Mutating a nanobody against the T6SS immunity protein Tdi1

The target was the T6SS immunity protein Tdi1 C-terminal domain-containing protein from Methylobacterium.

Target sequence: MLSKVGVSSWLDGIFRTCDPELIWPSLDDALDGKNLLQPSDCVPYLISAFGVVYAWNAVIGAIKFDFQRGRITCFEDPNVENHVNNEGSFLAPFIAEKDTYDEYGLYDAAVKKFGPLSENQIFSFAPIFALGGQPEHSNLIVTDVRAHLALLAQPQEFDILHFDSERYPGGFERIE

Starting nanobody, numbered sequentially rather than by an antibody scheme: EVQLVESGGGLVQAGGSLRLSCVASGITIYADFMAWYRQPPGNERDWVATIEGGKTFYADSVKGRFTVSRDNAKNTLYLQMNSLEPEDTATYYCWDDDRKIWGQGTLVTVSS

Backbone model:
């Protein structure tokens, strides 16, 4: 039951639970035109300070949505029926170290510049990466999560990636 | 411009340890999807380890002996290599998947 976990933050505020209803429309934007995953099957539950969203899919487990880079990472192949032990993937984000969610090494600088995030805010960059922006201190912004994830999704077609080191050296392949 | 520079290679006896570093210059790296590869003398480049989304992945030949990690604030990817074997002799490269660039490599030689 997700209704009253409450908004919680971990790792000095870099990582938070999210309101699924607030974030779900952004998953719809990211999956527009995709066949392997349906937004209705992906329930968002965590968000980083820089807007990376983790969603739960009952079949394949945790799915990572990186809106800045237009990437959706699946650690189980959504094309196959093998559903090995995916429950552990739900907890993996909770046990990761802070630096895992400080994707740009700029979290402490962003908090110093803007103060801590409110529950509907993320840090990001202007211009956005899809329009040539770079993750630099001078480009840091604080912004509304809903509006900004929509902005990030508009100019991009997201890649769905799957890890399979046996078939693809380097481990990840674009599967859609 | 954008470059990845590996360091920390050298000559080591079997059973020894080395720590490789890969420092990005000219940009802040995206630590979500970076990897180490190696090229043994006279052979093709082989995948060693990947770090993505807080998860690490390893080739079977190095699992349990090698650890990949990163420090985003220092723009650095690391490869800790323990219990080195002569078969680990290779030039080691880091790879940034976002920019599709390789580093220049650092040579590791493991003597028996």
């Amino acid at each position: 039951m997700l209704s009253k976990v409450g908004v919680s933050s971990w790792l000095d505020g870099i990582f938070r639970t999210c309101d699924p209803e607030l974030i779900w429309p952004s998953l719809d934007d990211a999956l527009d035109g995709k066949n392997l995953l349906q937004p209705s099957d992906c329930v968002p539950y965590l968000i980083s300070a820089f807007g990376v969203v983790y969603a739960w899919n009952a079949v394949i487990g945790a799915i990572k949505f990186d809106f800045q880079r237009g990437r959706i990472t699946c650690f189980e192949d959504p094309n196959v029926e093998n559903h090995v032990n995916n429950e552990g993937s739900f907890l993996a984000p909770f046990i990761a170290e802070k630096d895992t969610y400080d994707e740009y090494g700029l979290y402490d600088a962003a908090v110093k510049k803007f103060g801590p995030l409110s529950e509907n805010q993320i840090f990001s960059f202007a211009p956005i990466f899809a329009l040539g922006g770079q993750p630099e201190h001078s480009n840091l912004i604080v912004t509304d999560v809903r509006a900004h994830l929509a902005l990030l999704a508009q100019p991009q077609e997201f890649d769905i990636l799957h890890f399979d080191s046996e078939r693809y050296p380097g481990g990840f392949e674009r599967i859609e | 411009e954008v470059q990845l520079v590996e360091s920390g290679g050298g000559l080591v006896q079997a059973g020894g340890s080395l720590r490789l570093s890969c420092v990005a210059s000219g940009i802040t790296i995206y630590a979500d999807f970076m990897a180490w590869y190696r090229q043994p003398p006279g052979n093709e480049r082989d995948w060693v380890a990947t770090i993505e989304g807080g998860k690490t992945f390893y080739a079977d030949s190095v699992k349990g002996r090698f650890t990949v990690s990163r420090d985003n604030a220092k723009n650095t990817l690391y490869l800790q290599m323990n219990s080195l074997e002569p078969e680990d002799t290779a030039t080691y490269y880091c790879w940034d998947d976002d920019r599709k660039i390789w580093g220049q490599g650092t040579l590791v030689t493991v003597s028996s």

Nothing was measured experimentally; all structures and binding effects are computational predictions.

Candidate 1. The predicted effect of Y30A/G53R/D97E was a decrease in binding. In the parent sequence, Y30 of CDR1 lay against the target's R69, Y104, F129 and P135, and D97 of CDR3 formed a salt bridge with its R71. The variant could not be placed reliably. Alanine may have left too little contact surface, while arginine in CDR2 brought bulk and positive charge near the target's K64.

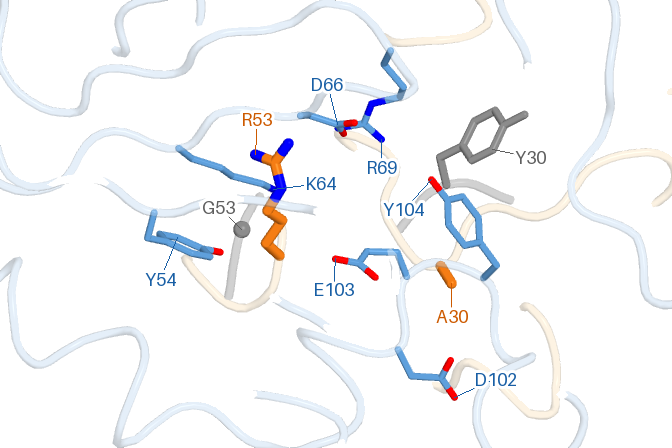
G53R and Y30A on the parent's pose near target K64, R69 and Y104, with old side chains gray, new ones orange and target residues blue. Here and below, any dashes link polar atoms that lie close in one sampled model; the description keeps to bonds found in a majority of the models.

Candidate 2. The Y30V/A31L variant was predicted to be a worse binder than the parent sequence. It shrank the aromatic side chain at 30 and enlarged its CDR1 neighbor, which had no consistent contact. No dependable complex emerged to explain the decline.

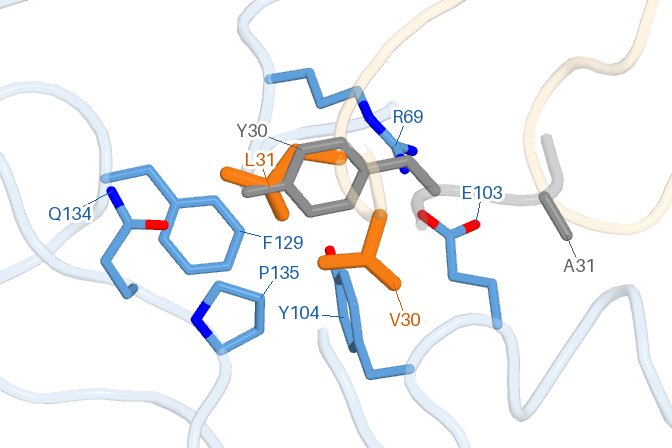
Y30V and A31L beside target R69, Y104 and F129.

Candidate 3. Modeling suggested that, upon F33Y/F57M/D97R, the binder lost affinity. F33 of CDR1 and F57 of CDR2 had both rested on the target's F172, with F57 also reaching F75 and F163. The new binding mode was uncertain, but reversing the charge at 97 could have turned attraction to target R71 into repulsion.

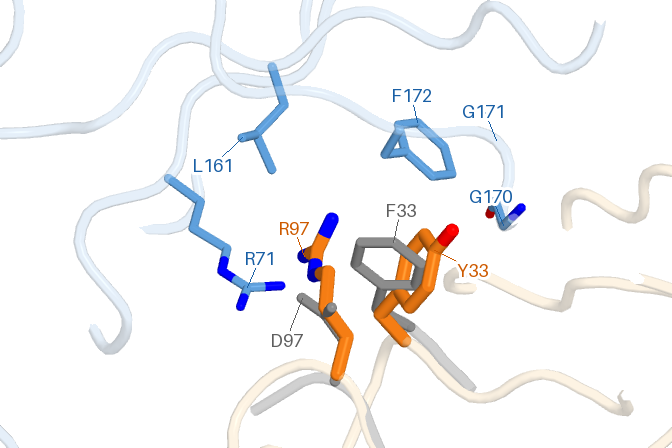
F33Y and D97R on the parent's pose, near target R71 and F172.

Candidate 4. When F33G/G54H was introduced, predicted binding improved. Position 33 gave up its contact with target F172, while H54 in CDR2 settled against target Y54, F75, A92 and P93, a largely nonpolar patch suited to a ring. The binder's E52 gained a salt bridge to R71 and a hydrogen bond to T73, although its Y37 lost a hydrogen bond to the G170 backbone. Either mutation could have driven the gain, and both entered the parent sequence.

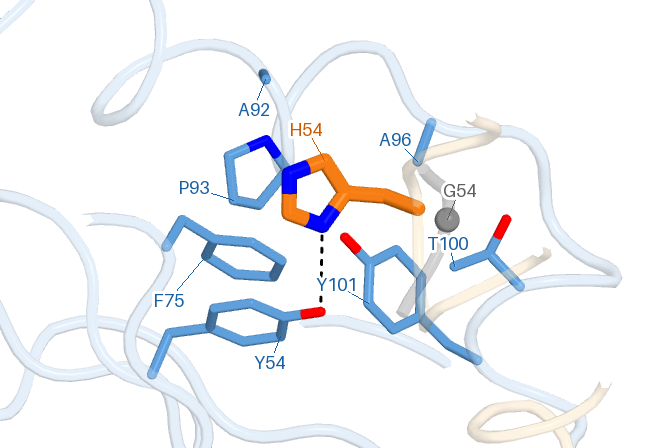
G54H among target Y54, F75, A92 and P93.

Candidate 5. For G33N/G53R/D98Y, the computed change in binding was a large decrease. D98 in CDR3 had been paired with the target's R69, a salt bridge that tyrosine cannot form. Both glycines lay close to the target, so larger residues may also have crowded the interface, though no trustworthy pose was available to check.

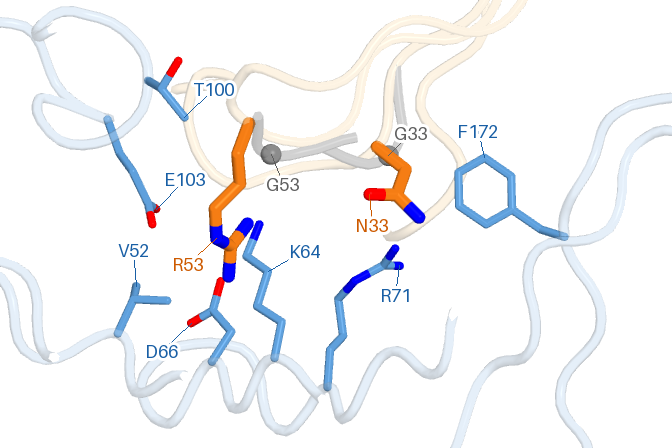
G53R and G33N on the parent's pose, near target K64, R71 and T100.

Candidate 6. T28N/D32Y/H54G gave a far worse predicted binder than the parent sequence, with no settled pose. In CDR1, T28 had touched target P135, and D32 had formed salt bridges with K64 and R69. Losing that negative charge was a plausible cause, but the histidine's contacts were removed in the same step.

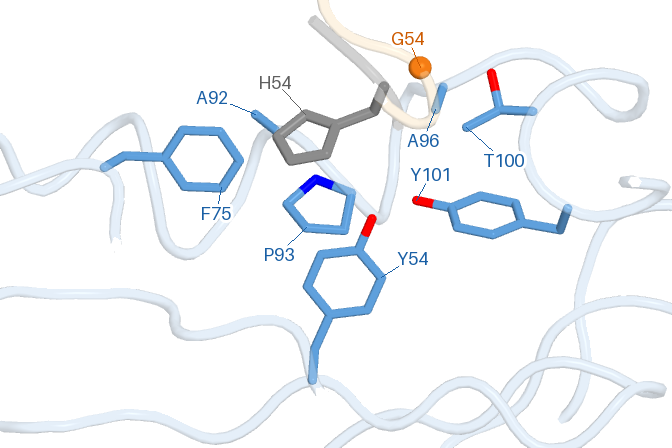
H54G on the parent's pose, near target Y54, F75 and P93.

Candidate 7. With Y30V/A31L, now added to a parent carrying G33 and H54, the binder gained affinity in the model. V30 kept contact with target R69 and Y104, exchanging F129 for E103. L31 lost the alanine's contact with E103 and found no stable partner, while the binder's Y37 regained its hydrogen bond to the G170 backbone. These contacts did not clearly explain the gain, but the contrast with candidate 2 showed that the pair's predicted effect depended on the surrounding sequence. Both mutations were kept.

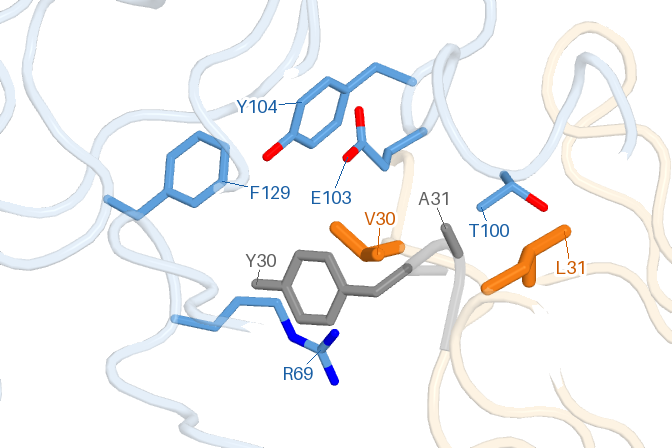
Y30V and A31L near target R69, E103 and Y104.

Candidate 8. Once D32W/W95N/D97E was introduced, predicted binding declined sharply and the pose became unreliable. Tryptophan could not replace the salt bridges from D32 to target K64 and R69, and the longer glutamate may have altered the pairing of position 97 with R71. W95 in CDR3 had no lasting target contact, but might have supported the loop.

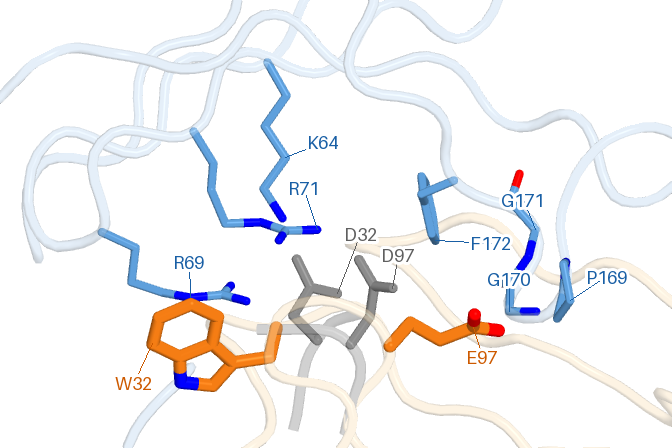
D32W and D97E on the parent's pose, near target K64, R69 and R71.

Candidate 9. The predicted result of V30R/H54R was a large drop in binding. V30 had sat against target R69, E103 and Y104, and H54 against F75, A92 and P93. Although the variant's placement was unresolved, arginine seemed a poor match both beside the positive R69 and on the nonpolar patch.

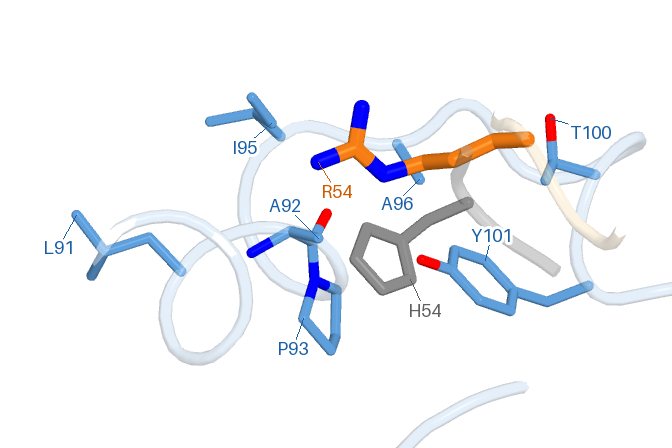
H54R near target A92, P93 and A96.

Candidate 10. The D32Q/H54W variant bound less well than the parent sequence in the prediction. Q32 hydrogen-bonded to target K64 and touched R69, but both salt bridges were gone. W54 kept the histidine's partners and added target Y54 and A62, while the binder's E52 lost its bonds to R71 and T73. The extra nonpolar contact apparently did not repay the lost polar interactions.

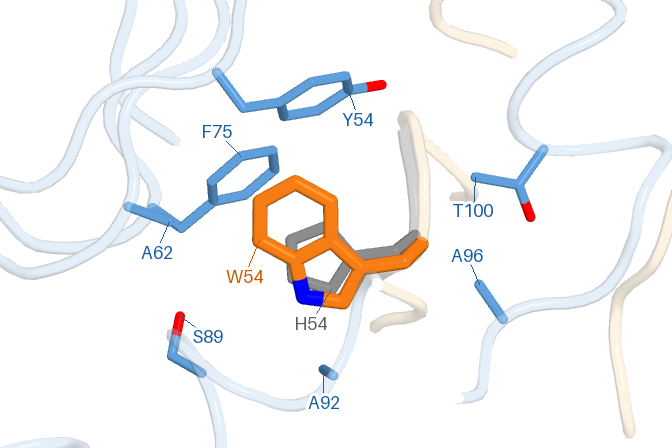
H54W among target Y54, A62, F75 and A92.

Candidate 11. Modeling indicated that G33I/H54G/K55R raised affinity. The binder shifted on the target: I33 leaned on R71, G54 left the nonpolar patch, and R55 in CDR2 formed a salt bridge with E87, whereas lysine had lain against F75. The backbones of V30 and L31 gained hydrogen bonds to R69 and R71, respectively, and T28 gained one to Q134. D32 lost its salt bridge to K64, suggesting that this link and the histidine mattered less in the new pose. All three mutations were carried forward, their individual effects unknown.

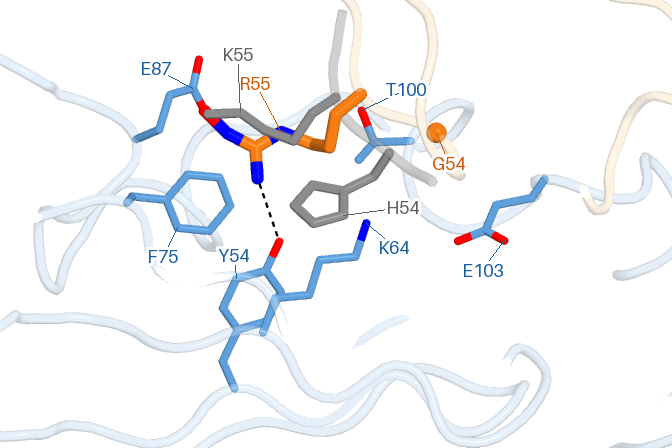
H54G and K55R near target F75, E87 and E103, with the old binder laid onto the new pose.

Candidate 12. When T28R/F57Q was introduced, computed binding fell. R28 traded the threonine's contacts with target Q134 and P135 for hydrogen bonds to the backbone of F129 and G133. Q57 still touched F163 but no longer F172, and the framework residue N72 lost its hydrogen bonds to the backbone of target Y104 and P135. Reduced aromatic packing and the loss of this framework anchor may both have contributed.

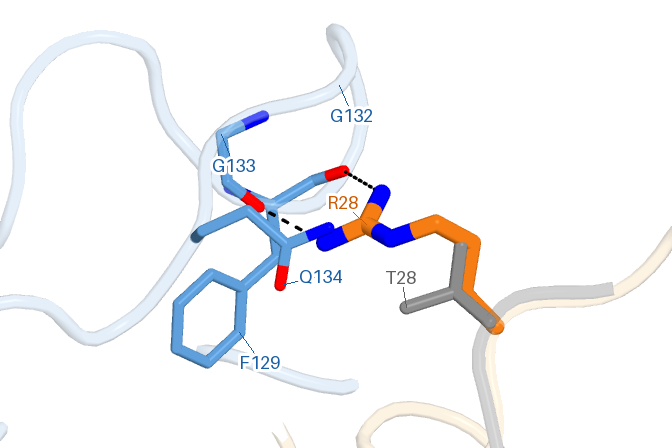
T28R near target F129, G133 and Q134, with the old binder laid onto the new pose.

Candidate 13. For L31S/F57Q, the predicted change was a steep decrease in binding, without a credible pose. L31 had by now been packing against target F129. Serine could in principle keep the backbone hydrogen bond to R71, but offered little nonpolar surface. Together with glutamine at 57, it probably weakened contact with the target's phenylalanines at separate sites.

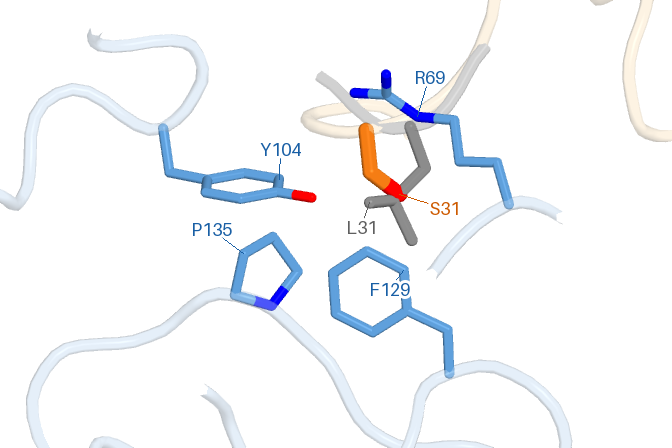
L31S near target Y104, F129 and P135.

Candidate 14. E52Y/D98L was predicted to bind far worse than the parent sequence. E52 in CDR2 had formed salt bridges with target K64 and R71, and D98 had also paired with R71. No firm pose was found, but removing both acids presumably left these basic residues short of partners.

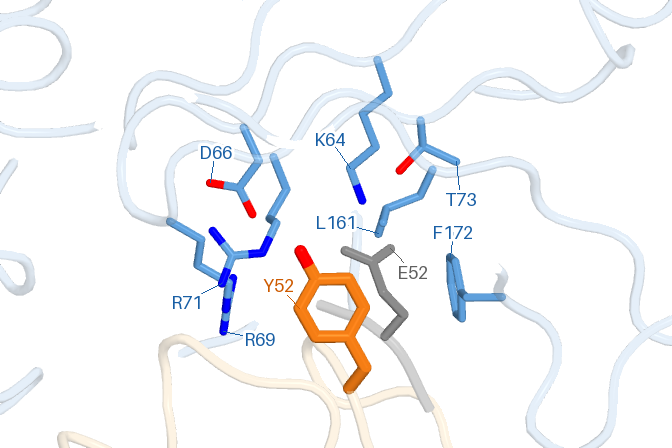
E52Y near target K64, R71 and F172.

Candidate 15. Upon I33E/D98T, the modeled binder lost much of its affinity and could not be positioned with confidence. I33 had packed against target R71, and D98 had supplied a salt bridge to it. A new acid at 33 did not rescue the variant, suggesting that the placement of charge mattered as well as its sign.

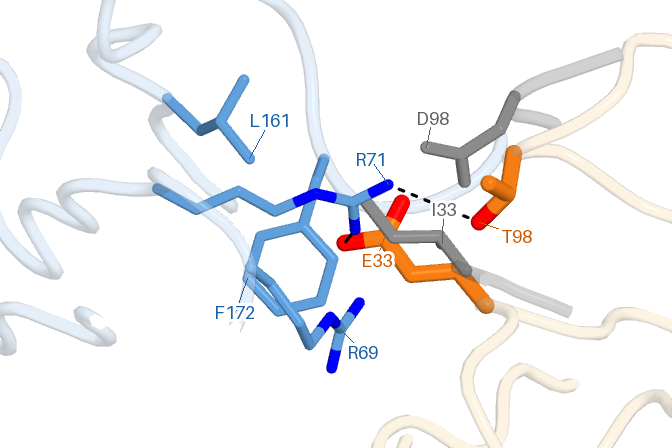
I33E and D98T near target R69, R71 and F172.

The best design was candidate 11, which differed from the start by Y30V/A31L/F33I/K55R. It had a confidently modeled interface and far better predicted binding than the starting nanobody.

Final sequence: EVQLVESGGGLVQAGGSLRLSCVASGITIVLDIMAWYRQPPGNERDWVATIEGGRTFYADSVKGRFTVSRDNAKNTLYLQMNSLEPEDTATYYCWDDDRKIWGQGTLVTVSS

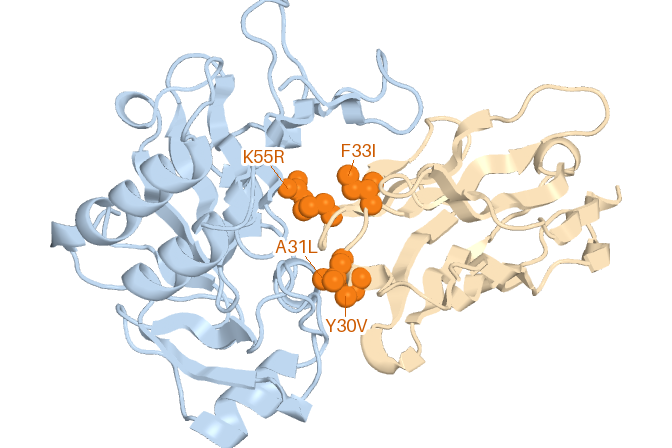
The final complex, with the target pale blue, the binder pale orange and side chains that differ from the start as orange spheres.

For this target, the predictions favored acidic binder residues at 52 and 98, facing K64 and R71, and arginine at 55, facing E87. They favored aliphatic side chains at 30, 31 and 33, against target Y104, F129 and R71, with the CDR1 backbone hydrogen-bonded to R69 and R71. An aromatic residue at 57 covered target F163 and F172, supported by the binder's W47 and T50, while its small polar T28 and N72 held the region around target Q134, P135 and Y104.

The predictions disfavored variants that replaced the acids at 32, 52 or 98, put arginine at 30, 53 or 54, or made 31 or 57 polar. Because mutations always came in groups, and the same pair could help one parent sequence and harm another, these preferences were inferences about combinations rather than established effects of single residues.